The target is a YpoC-like domain-containing protein from Bacillaceae, possibly just one domain of it.

Target sequence: MSRFHTDLFQAWKKKSPEIGLLFREKKYQQAVSPMQSNLKQFKQALALLNGTDESVLDVNTLKHKPINVVERMLYIEENLSQYHAFIQLQALYEELEKLYAKVAILEAYQE

The binder is a nanobody, numbered sequentially along its chain, as is the target.

Starting design: QVQLQESGGGLVQPGGSLRLSCAASGTGSSFSVAGWYRQAPGKERELVASILIGDYTYYAESVEGRFTISRDNVKNTLYLQMNSLKPEDTAMYYCRDYASRSWGQGTQVTVSS

Predicted starting complex, target first:
Amino acid sequence: MSRFHTDLFQAWKKKSPEIGLLFREKKYQQAVSPMQSNLKQFKQALALLNGTDESVLDVNTLKHKPINVVERMLYIEENLSQYHAFIQLQALYEELEKLYAKVAILEAYQE
Amino acid sequence: QVQLQESGGGLVQPGGSLRLSCAASGTGSSFSVAGWYRQAPGKERELVASILIGDYTYYAESVEGRFTISRDNVKNTLYLQMNSLKPEDTAMYYCRDYASRSWGQGTQVTVSS
């Protein structure tokens, strides 16, 4: 099975509205656990795209990445109960999904 | 390696204003994702304001409308304009540069009548 055929983005799209509701209802502390889980899922998806492990995510090992992803991930990790961190996580997931599609096309042309 | 130097703290009357600056030196700093935190005695450090890519800003509810974060990428400096200061704003203020994972040393803000 190709690494580009992944359920990670569908899982995010299912969970994202639930997290959004927690913030809309000001249940900030209840958002911490699902924010943390989905940031971990994002890191796993980023590592998979780049053929590396989530424990080695730095600017020198990531060939395909959202702009400024390392500092954006750190911002989210330090602010899990903040609405603006949720907005950043949404943006990162959208950007990564587009990168998955781009890299799949590029690799299909390089065989 | 990045070093962050904060300035602009001090003693001020309630209702007063201060402007904090955080100058970055060394390689690797961009303030592309950056923030100001504060820590009052006996309390946890808290995010006060942040500025992200595209100049998207966030403010803690307690300071919204009174504080403004900004950056100058040419001078490699982060700012916090603090207006209508209250005694509850008394704290050590720290700048954070997420790209370099650096913290400043802190600058004390004391709001007292």
């Amino acid at each position: 099975m190709s690494r580009f055929h992944t359920d990670l983005f569908q899982a995010w799209k299912k969970k994202s509205p639930e997290i959004g509701l927690l913030f809309r209802e000001k249940k900030y502390q209840q958002a911490v656990s699902p924010m943390q889980s989905n940031l971990k899922q994002f890191k796993q998806a980023l590592a998979l795209l780049n053929g590396t492990d989530e424990s080695v995510l730095d600017v020198n090992t990531l060939k395909h990445k959202p702009i400024n992803v390392v500092e954006r991930m750190l911002y989210i990790e330090e602010n899990l109960s903040q609405y603006h961190a949720f907005i950043q996580l949404q943006a990162l997931y959208e950007e990564l999904e587009k990168l998955y599609a781009k890299v799949a096309i590029l690799e299909a042309y390089q065989e | 390696q990045v070093q962050l130097q904060e300035s602009g703290g001090g003693l001020v009357q309630p209702g007063g204003s201060l402007r904090l600056s955080c100058a970055a030196s060394g390689t690797g700093s961009s303030f592309s994702v950056a923030g100001w935190y504060r820590q009052a005695p006996g309390k946890e450090r808290e995010l006060v304001a942040s500025i992200l890519i595209g100049d998207y800003t966030y403010y803690a509810e307690s300071v919204e409308g009174r504080f403004t974060i900004s950056r100058d990428n040419v001078k490699n400096t982060l700012y916090l304009q603090m207006n209508s200061l209250k005694p509850e704003d008394t704290a050590m203020y720290y700048c954070r540069d997420y790209a370099s994972r650096s913290w400043g040393q802190g600058t004390q803000v004391t709001v007292s009548s």

The target's site is mostly helical, running from Val70 to Glu78 and taking in His84, Ile87 and Gln88, with Ile67, Asn68 and Asn79 in loops. No experiment stands behind these structures or outcomes; all are computed predictions. Each design makes substitutions in the running best, initially the starting nanobody.

## Design 1: positions 50 and 56

Q: In the binder's CDR2, Ser50 packs against and hydrogen-bonds to target Tyr75, while Tyr56 makes no steady contact. What happens to binding with glycine in place of Ser50 and phenylalanine in place of Tyr56?

A: It likely falls sharply, and no reliable binding pose emerges. Glycine removes the hydroxyl that meets Tyr75, a plausible cause, though the two substitutions cannot be separated. Neither is kept.

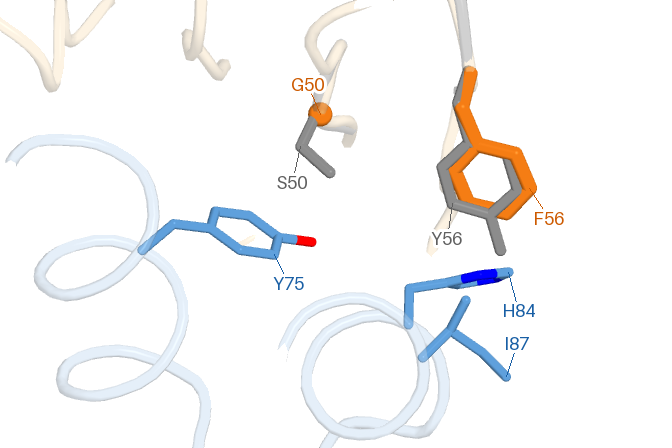
Glycine at 50 and phenylalanine at 56, overlaid on the earlier pose near target Tyr75, His84 and Ile87, with old side chains gray, new ones orange and target residues blue. Throughout, dashed lines are the polar contacts of just the one model drawn; only those that persist from model to model count as bonds in the text.

## Design 2: position 53

Q: Ile53 in CDR2 rests against target Asn68 and Arg72. With asparagine in place of Ile53, does the binder gain or lose affinity?

A: It gains predicted affinity and becomes the running best. Asn53 gives up Arg72 but both touches and hydrogen-bonds to Asn68. An amide probably suits this polar patch better than a hydrocarbon does.

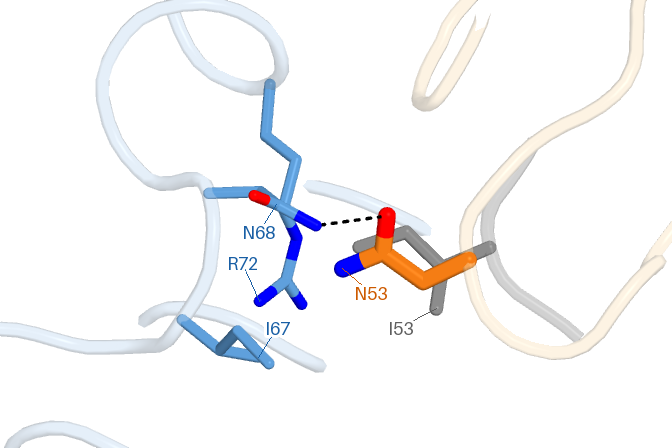
Asparagine in place of Ile53, with target Ile67, Asn68 and Arg72.

## Design 3: position 96

Q: Arg96 in CDR3 forms a salt bridge with target Glu78. Would threonine in place of Arg96 make a stronger or a weaker candidate?

A: Much weaker, the prediction suggests, so arginine stays. The binder has no dependable placement. Short, neutral threonine cannot replace the charge pair, which appears to be an anchor.

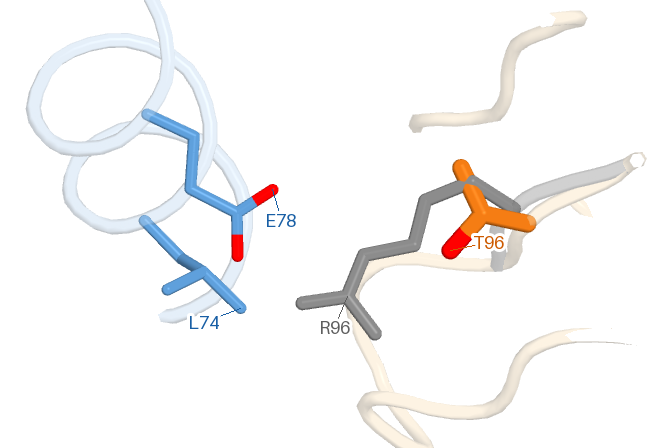
Threonine in place of Arg96, overlaid on the earlier pose beside target Leu74 and Glu78.

## Design 4: position 101

Q: Arg101 in CDR3 lies against target Leu74. Does tyrosine in place of Arg101 give a stronger binder?

A: No, it is predicted to be weaker and is dropped. Tyr101 also lies against Leu74, so the contacts do not explain the decline.

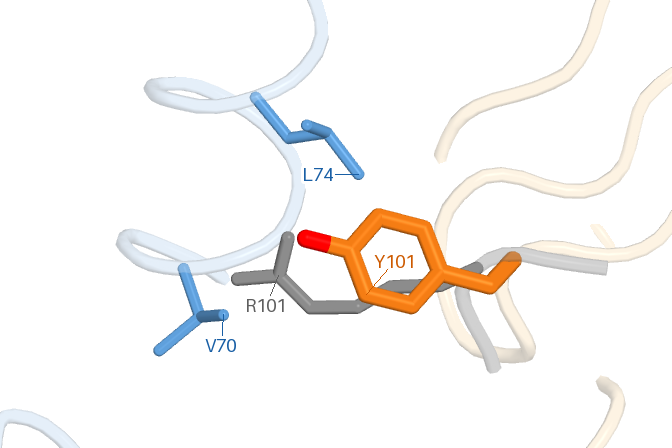
Tyrosine in place of Arg101, with target Val70 and Leu74.

## Design 5: position 58

Q: Tyr58 in CDR2 packs against target His84. How would arginine in place of Tyr58 change engagement with the target?

A: It greatly weakens predicted engagement, leaving no convincing pose. A flexible, charged chain is probably a poor substitute for a flat ring against the histidine. Tyrosine stays.

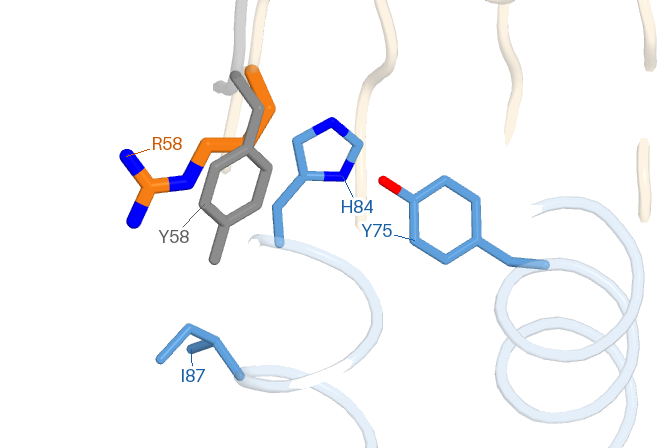
Arginine in place of Tyr58, with target Tyr75, His84 and Ile87.

## Design 6: position 98

Q: Tyr98 in CDR3 sits against target Glu71, Leu74 and Tyr75. How does arginine in place of Tyr98 compare with the running best?

A: It probably underperforms by a wide margin and is discarded. No trustworthy pose is found. Although target glutamates are nearby, a long, charged side chain may fit badly beside Leu74 and Tyr75.

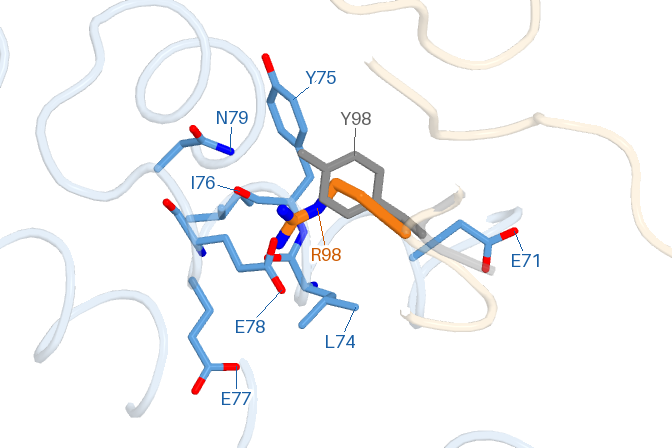
Arginine in place of Tyr98, overlaid on the earlier pose near target Glu71, Leu74, Tyr75 and Glu78.

## Design 7: position 50

Q: Ser50 touches target Tyr75 and hydrogen-bonds to it. What happens to binding with lysine in place of Ser50?

A: It likely drops steeply, and the binder's position becomes uncertain. Lysine presumably cannot reproduce serine's close hydrogen bond, and it brings bulk and charge to a snug spot. Serine stays.

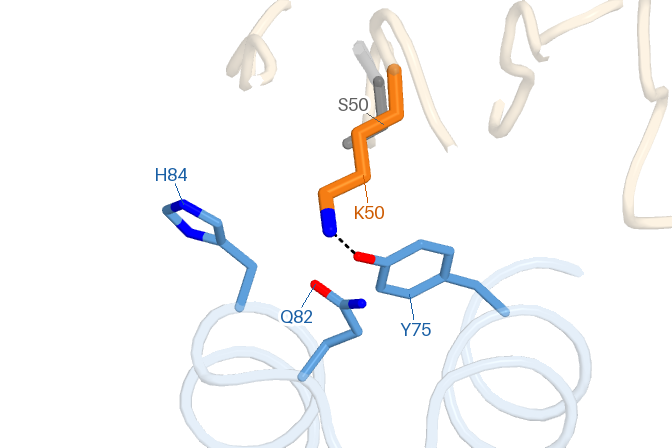
Lysine in place of Ser50, with target Tyr75, Gln82 and His84.

## Design 8: positions 52 and 99

Q: Leu52 in CDR2 contacts target Tyr75 and Gln88, and Ala99 in CDR3 contacts target Glu71. Is affinity gained or lost with isoleucine in place of Leu52 and arginine in place of Ala99?

A: Predicted affinity is gained, and both substitutions enter the running best. Ile52 keeps leucine's partners and adds target Arg72. Arg99 still touches Glu71, now with a salt bridge, and hydrogen-bonds to target Asn68, while binder Ser32 loses its hydrogen bond to Glu71. Fuller packing and the charge pair could each help, but neither is tested alone.

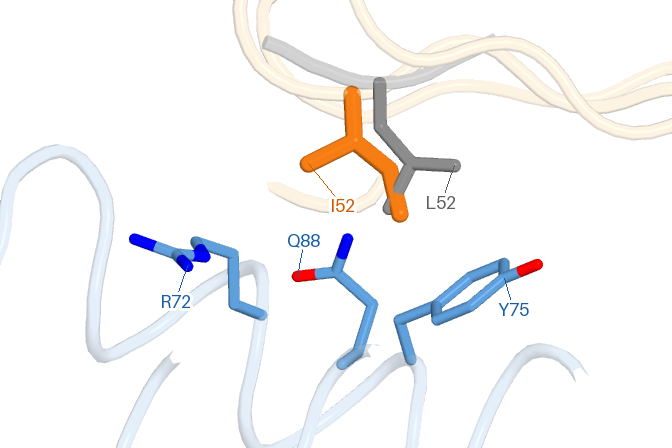
Isoleucine in place of Leu52, with target Arg72, Tyr75 and Gln88.

## Design 9: position 53

Q: Asn53 hydrogen-bonds to target Asn68. Would arginine in place of Asn53 make a stronger or a weaker candidate?

A: Weaker, by prediction, so asparagine stays. Arg53 leans on target Ile67 and Asn68 without the hydrogen bond, and brings its positive charge close to target Arg72. The lost bond and the repulsion may both count against it.

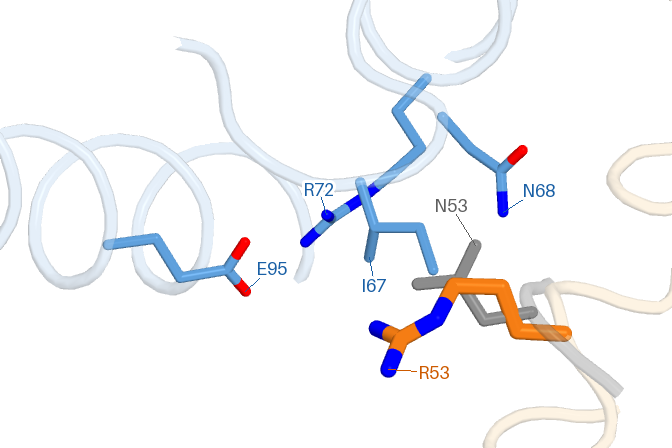
Arginine in place of Asn53, with target Ile67, Asn68, Arg72 and Glu95.

## Design 10: position 56

Q: In the running best, Tyr56 now rests on target Ile87. Does glutamate in place of Tyr56 give a stronger binder?

A: Yes, it is predicted to be stronger and becomes the running best. Glu56 trades the Ile87 contact for a hydrogen bond to target Gln88, and binder Val33 gains contact with target Asn68. A carboxylate readily accepts a hydrogen bond from glutamine, which may be worth more here than the ring's packing.

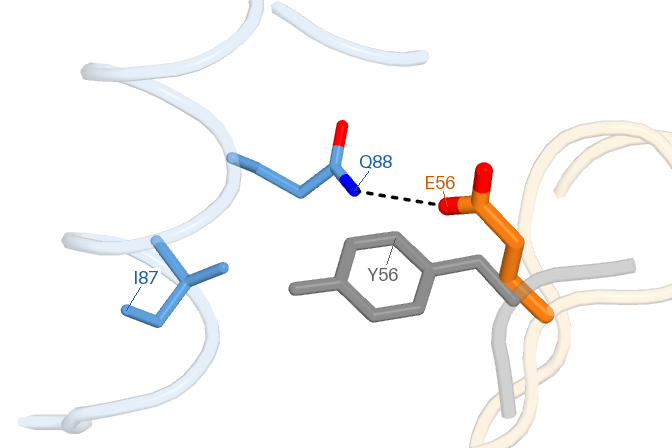
Glutamate in place of Tyr56, with target Ile87 and Gln88.

## Design 11: position 58

Q: Tyr58 packs against target His84 and now also hydrogen-bonds to target Gln88. How would phenylalanine in place of Tyr58 change engagement?

A: It leaves predicted engagement about the same, and the running best stands. Phe58 keeps His84 but has no hydroxyl for Gln88. Taken with the arginine result, this suggests that the ring matters more than the hydrogen bond.

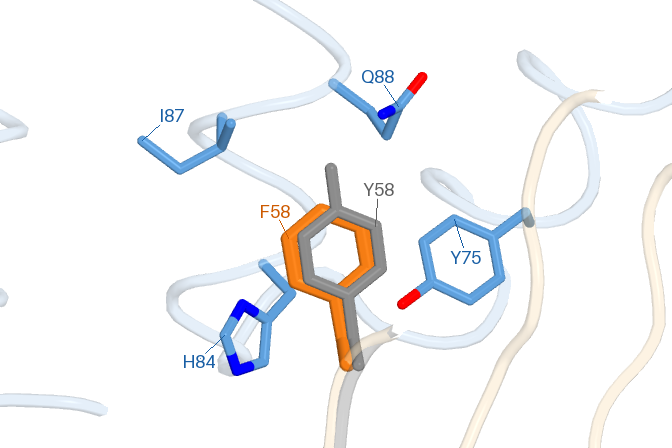
Phenylalanine in place of Tyr58, with target Tyr75, His84, Ile87 and Gln88.

## Design 12: position 59

Q: Tyr59 in CDR2 only grazes target His84. How does threonine in place of Tyr59 compare with the running best?

A: It probably matches it, and is not adopted. Thr59 makes no lasting contact with the target, so this position seems to contribute little.

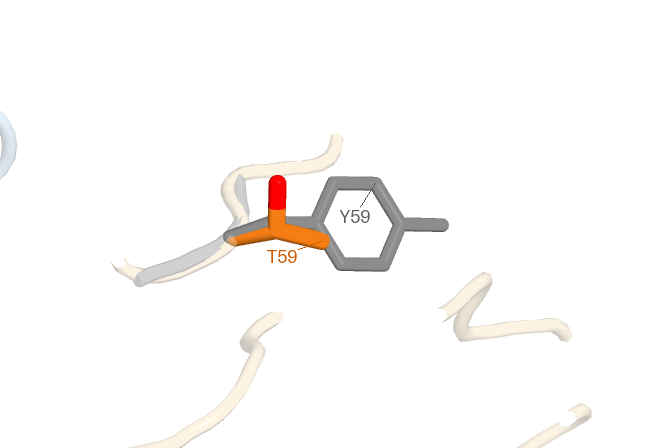
Threonine in place of Tyr59, with no target residue near enough to show.

## Design 13: positions 50 and 98

Q: Ser50 hydrogen-bonds to target Tyr75, and Tyr98 lies against target Glu71, Leu74 and Tyr75. What happens to binding with alanine in place of Ser50 and leucine in place of Tyr98?

A: It likely goes far down, and neither is kept. Ala50 touches Tyr75 without a hydrogen bond, and Leu98 contacts target Glu78 instead of tyrosine's partners. Binder Val33 moves from target Asn68 toward Leu74 and Tyr75, and binder Leu47 meets target Gln82. Ile52 loses target Gln88, and Arg99 loses its bond to Asn68. The interface appears to shift, and either substitution could be responsible.

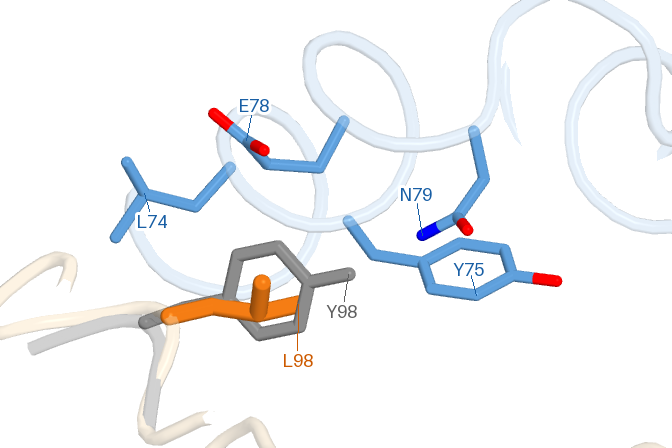
Leucine in place of Tyr98, with the old binder overlaid on the new pose near target Leu74, Tyr75, Glu78 and Asn79.

## Design 14: position 98

Q: Tyr98 covers target Glu71, Leu74 and Tyr75. With asparagine in place of Tyr98, is affinity gained or lost?

A: Neither gain nor loss is predicted, and tyrosine stays. Asn98 keeps Glu71 and Leu74 and hydrogen-bonds to target Glu78. It leaves Tyr75, which binder Val33 picks up while losing target Asn68. These exchanges may balance out, so a ring seems optional here.

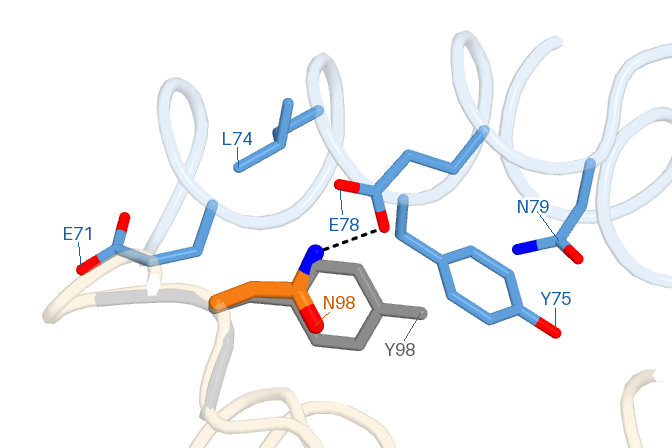
Asparagine in place of Tyr98, with target Glu71, Leu74, Tyr75 and Glu78.

## Design 15: positions 33 and 56

Q: Val33 in CDR1 touches target Asn68 and Glu71, and Glu56 hydrogen-bonds to target Gln88. Would arginine in place of Val33 and leucine in place of Glu56 make a stronger or a weaker candidate?

A: Far weaker, the prediction indicates, with no credible pose, so both are dropped. Arginine may crowd the space that valine fills, and leucine's side chain cannot hydrogen-bond to Gln88. Their separate effects are unknown.

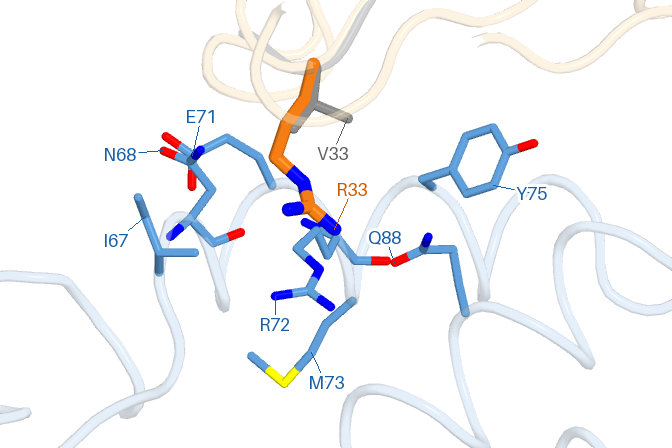
Arginine in place of Val33, overlaid on the earlier pose near target Asn68, Glu71, Arg72 and Tyr75.

## Design 16: position 53

Q: Asn53 makes its hydrogen bond to target Asn68. Does leucine in place of Asn53 give a stronger binder?

A: No, it is predicted to be much weaker and is set aside. Leu53 packs against target Ile67 and Arg72 instead. Binder Ile52 loses Arg72, Val33 swaps target Asn68 for Tyr75, and Ser32 regains its bond to target Glu71. Isoleucine, arginine and leucine all lack the Asn68 hydrogen bond and all trail asparagine, which points to that bond as the useful feature.

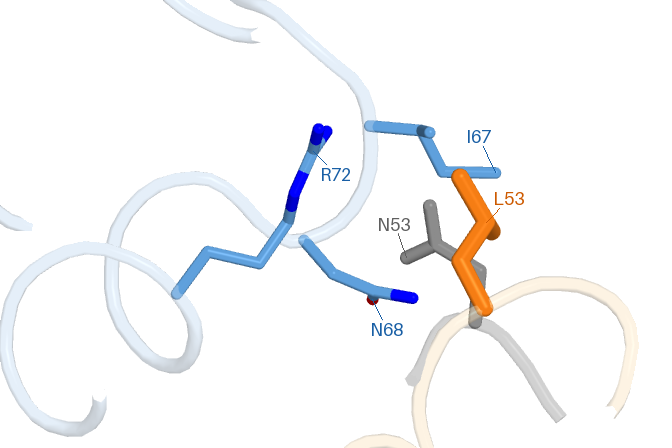
Leucine in place of Asn53, with target Ile67, Asn68 and Arg72.

## Design 17: positions 52 and 96

Q: Ile52 nestles against target Arg72, Tyr75 and Gln88, and Arg96 pairs with target Glu78. How would aspartate in place of Ile52 and isoleucine in place of Arg96 change engagement?

A: They severely weaken predicted engagement, no pose is well supported, and neither is kept. Losing the salt bridge may be enough, judging by threonine at 96. Aspartate could also be costly against Tyr75, but its share cannot be isolated.

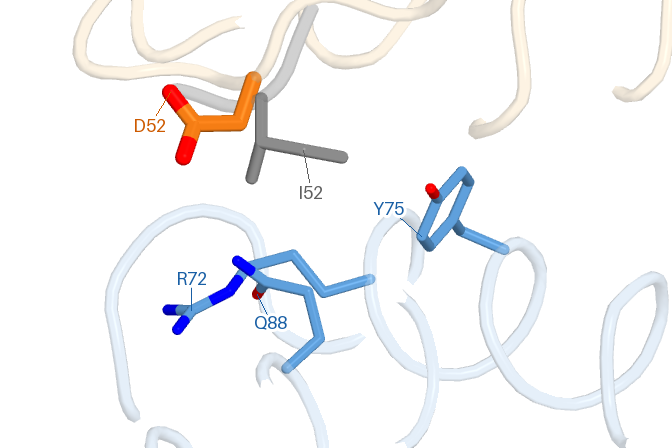
Aspartate in place of Ile52, overlaid on the earlier pose beside target Arg72, Tyr75 and Gln88.

## The best design

Design 10 is the best overall, with a confidently modelled interface and far better predicted binding than the start. It carries isoleucine in place of Leu52, asparagine in place of Ile53, glutamate in place of Tyr56 and arginine in place of Ala99.

Final sequence: QVQLQESGGGLVQPGGSLRLSCAASGTGSSFSVAGWYRQAPGKERELVASIINGDETYYAESVEGRFTISRDNVKNTLYLQMNSLKPEDTAMYYCRDYRSRSWGQGTQVTVSS

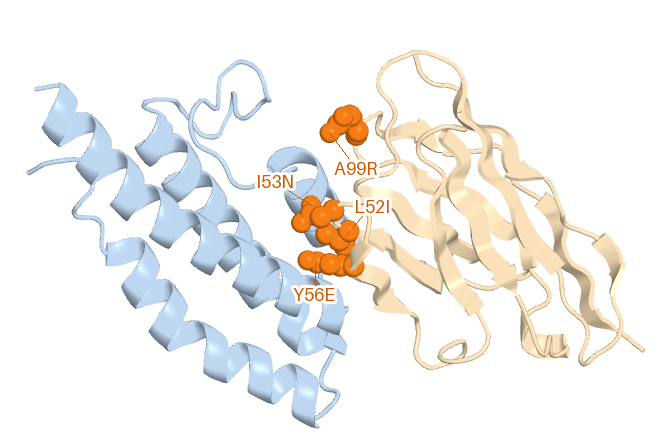
The whole final complex, with the target pale blue, the binder pale orange and side chains that differ from the start as orange spheres.

## What this target wants

The predictions favor close packing around target Tyr75, surrounded by well-matched polar contacts. Tyr75 meets the binder's small, hydrogen-bonding Ser50, hydrophobic Ile52, Tyr98 and framework Leu47. Asparagine can stand in at 98.

Around this center, they favor arginine at binder position 96 for target Glu78, asparagine at 53 for Asn68, glutamate at 56 for Gln88, and an aromatic ring at 58 for His84. Arginine at 99 complements target Glu71, though its benefit is seen only together with Ile52. Arginine is preferred to tyrosine at 101, while position 59 seems to matter little.

The predictions argue against removing the charge at 96, putting a hydrophobic or positive side chain at 53, or introducing long, positively charged ones at 50, 58 or 98. Nearby acidic residues on the target are not reason enough to add arginine, which also has to fit.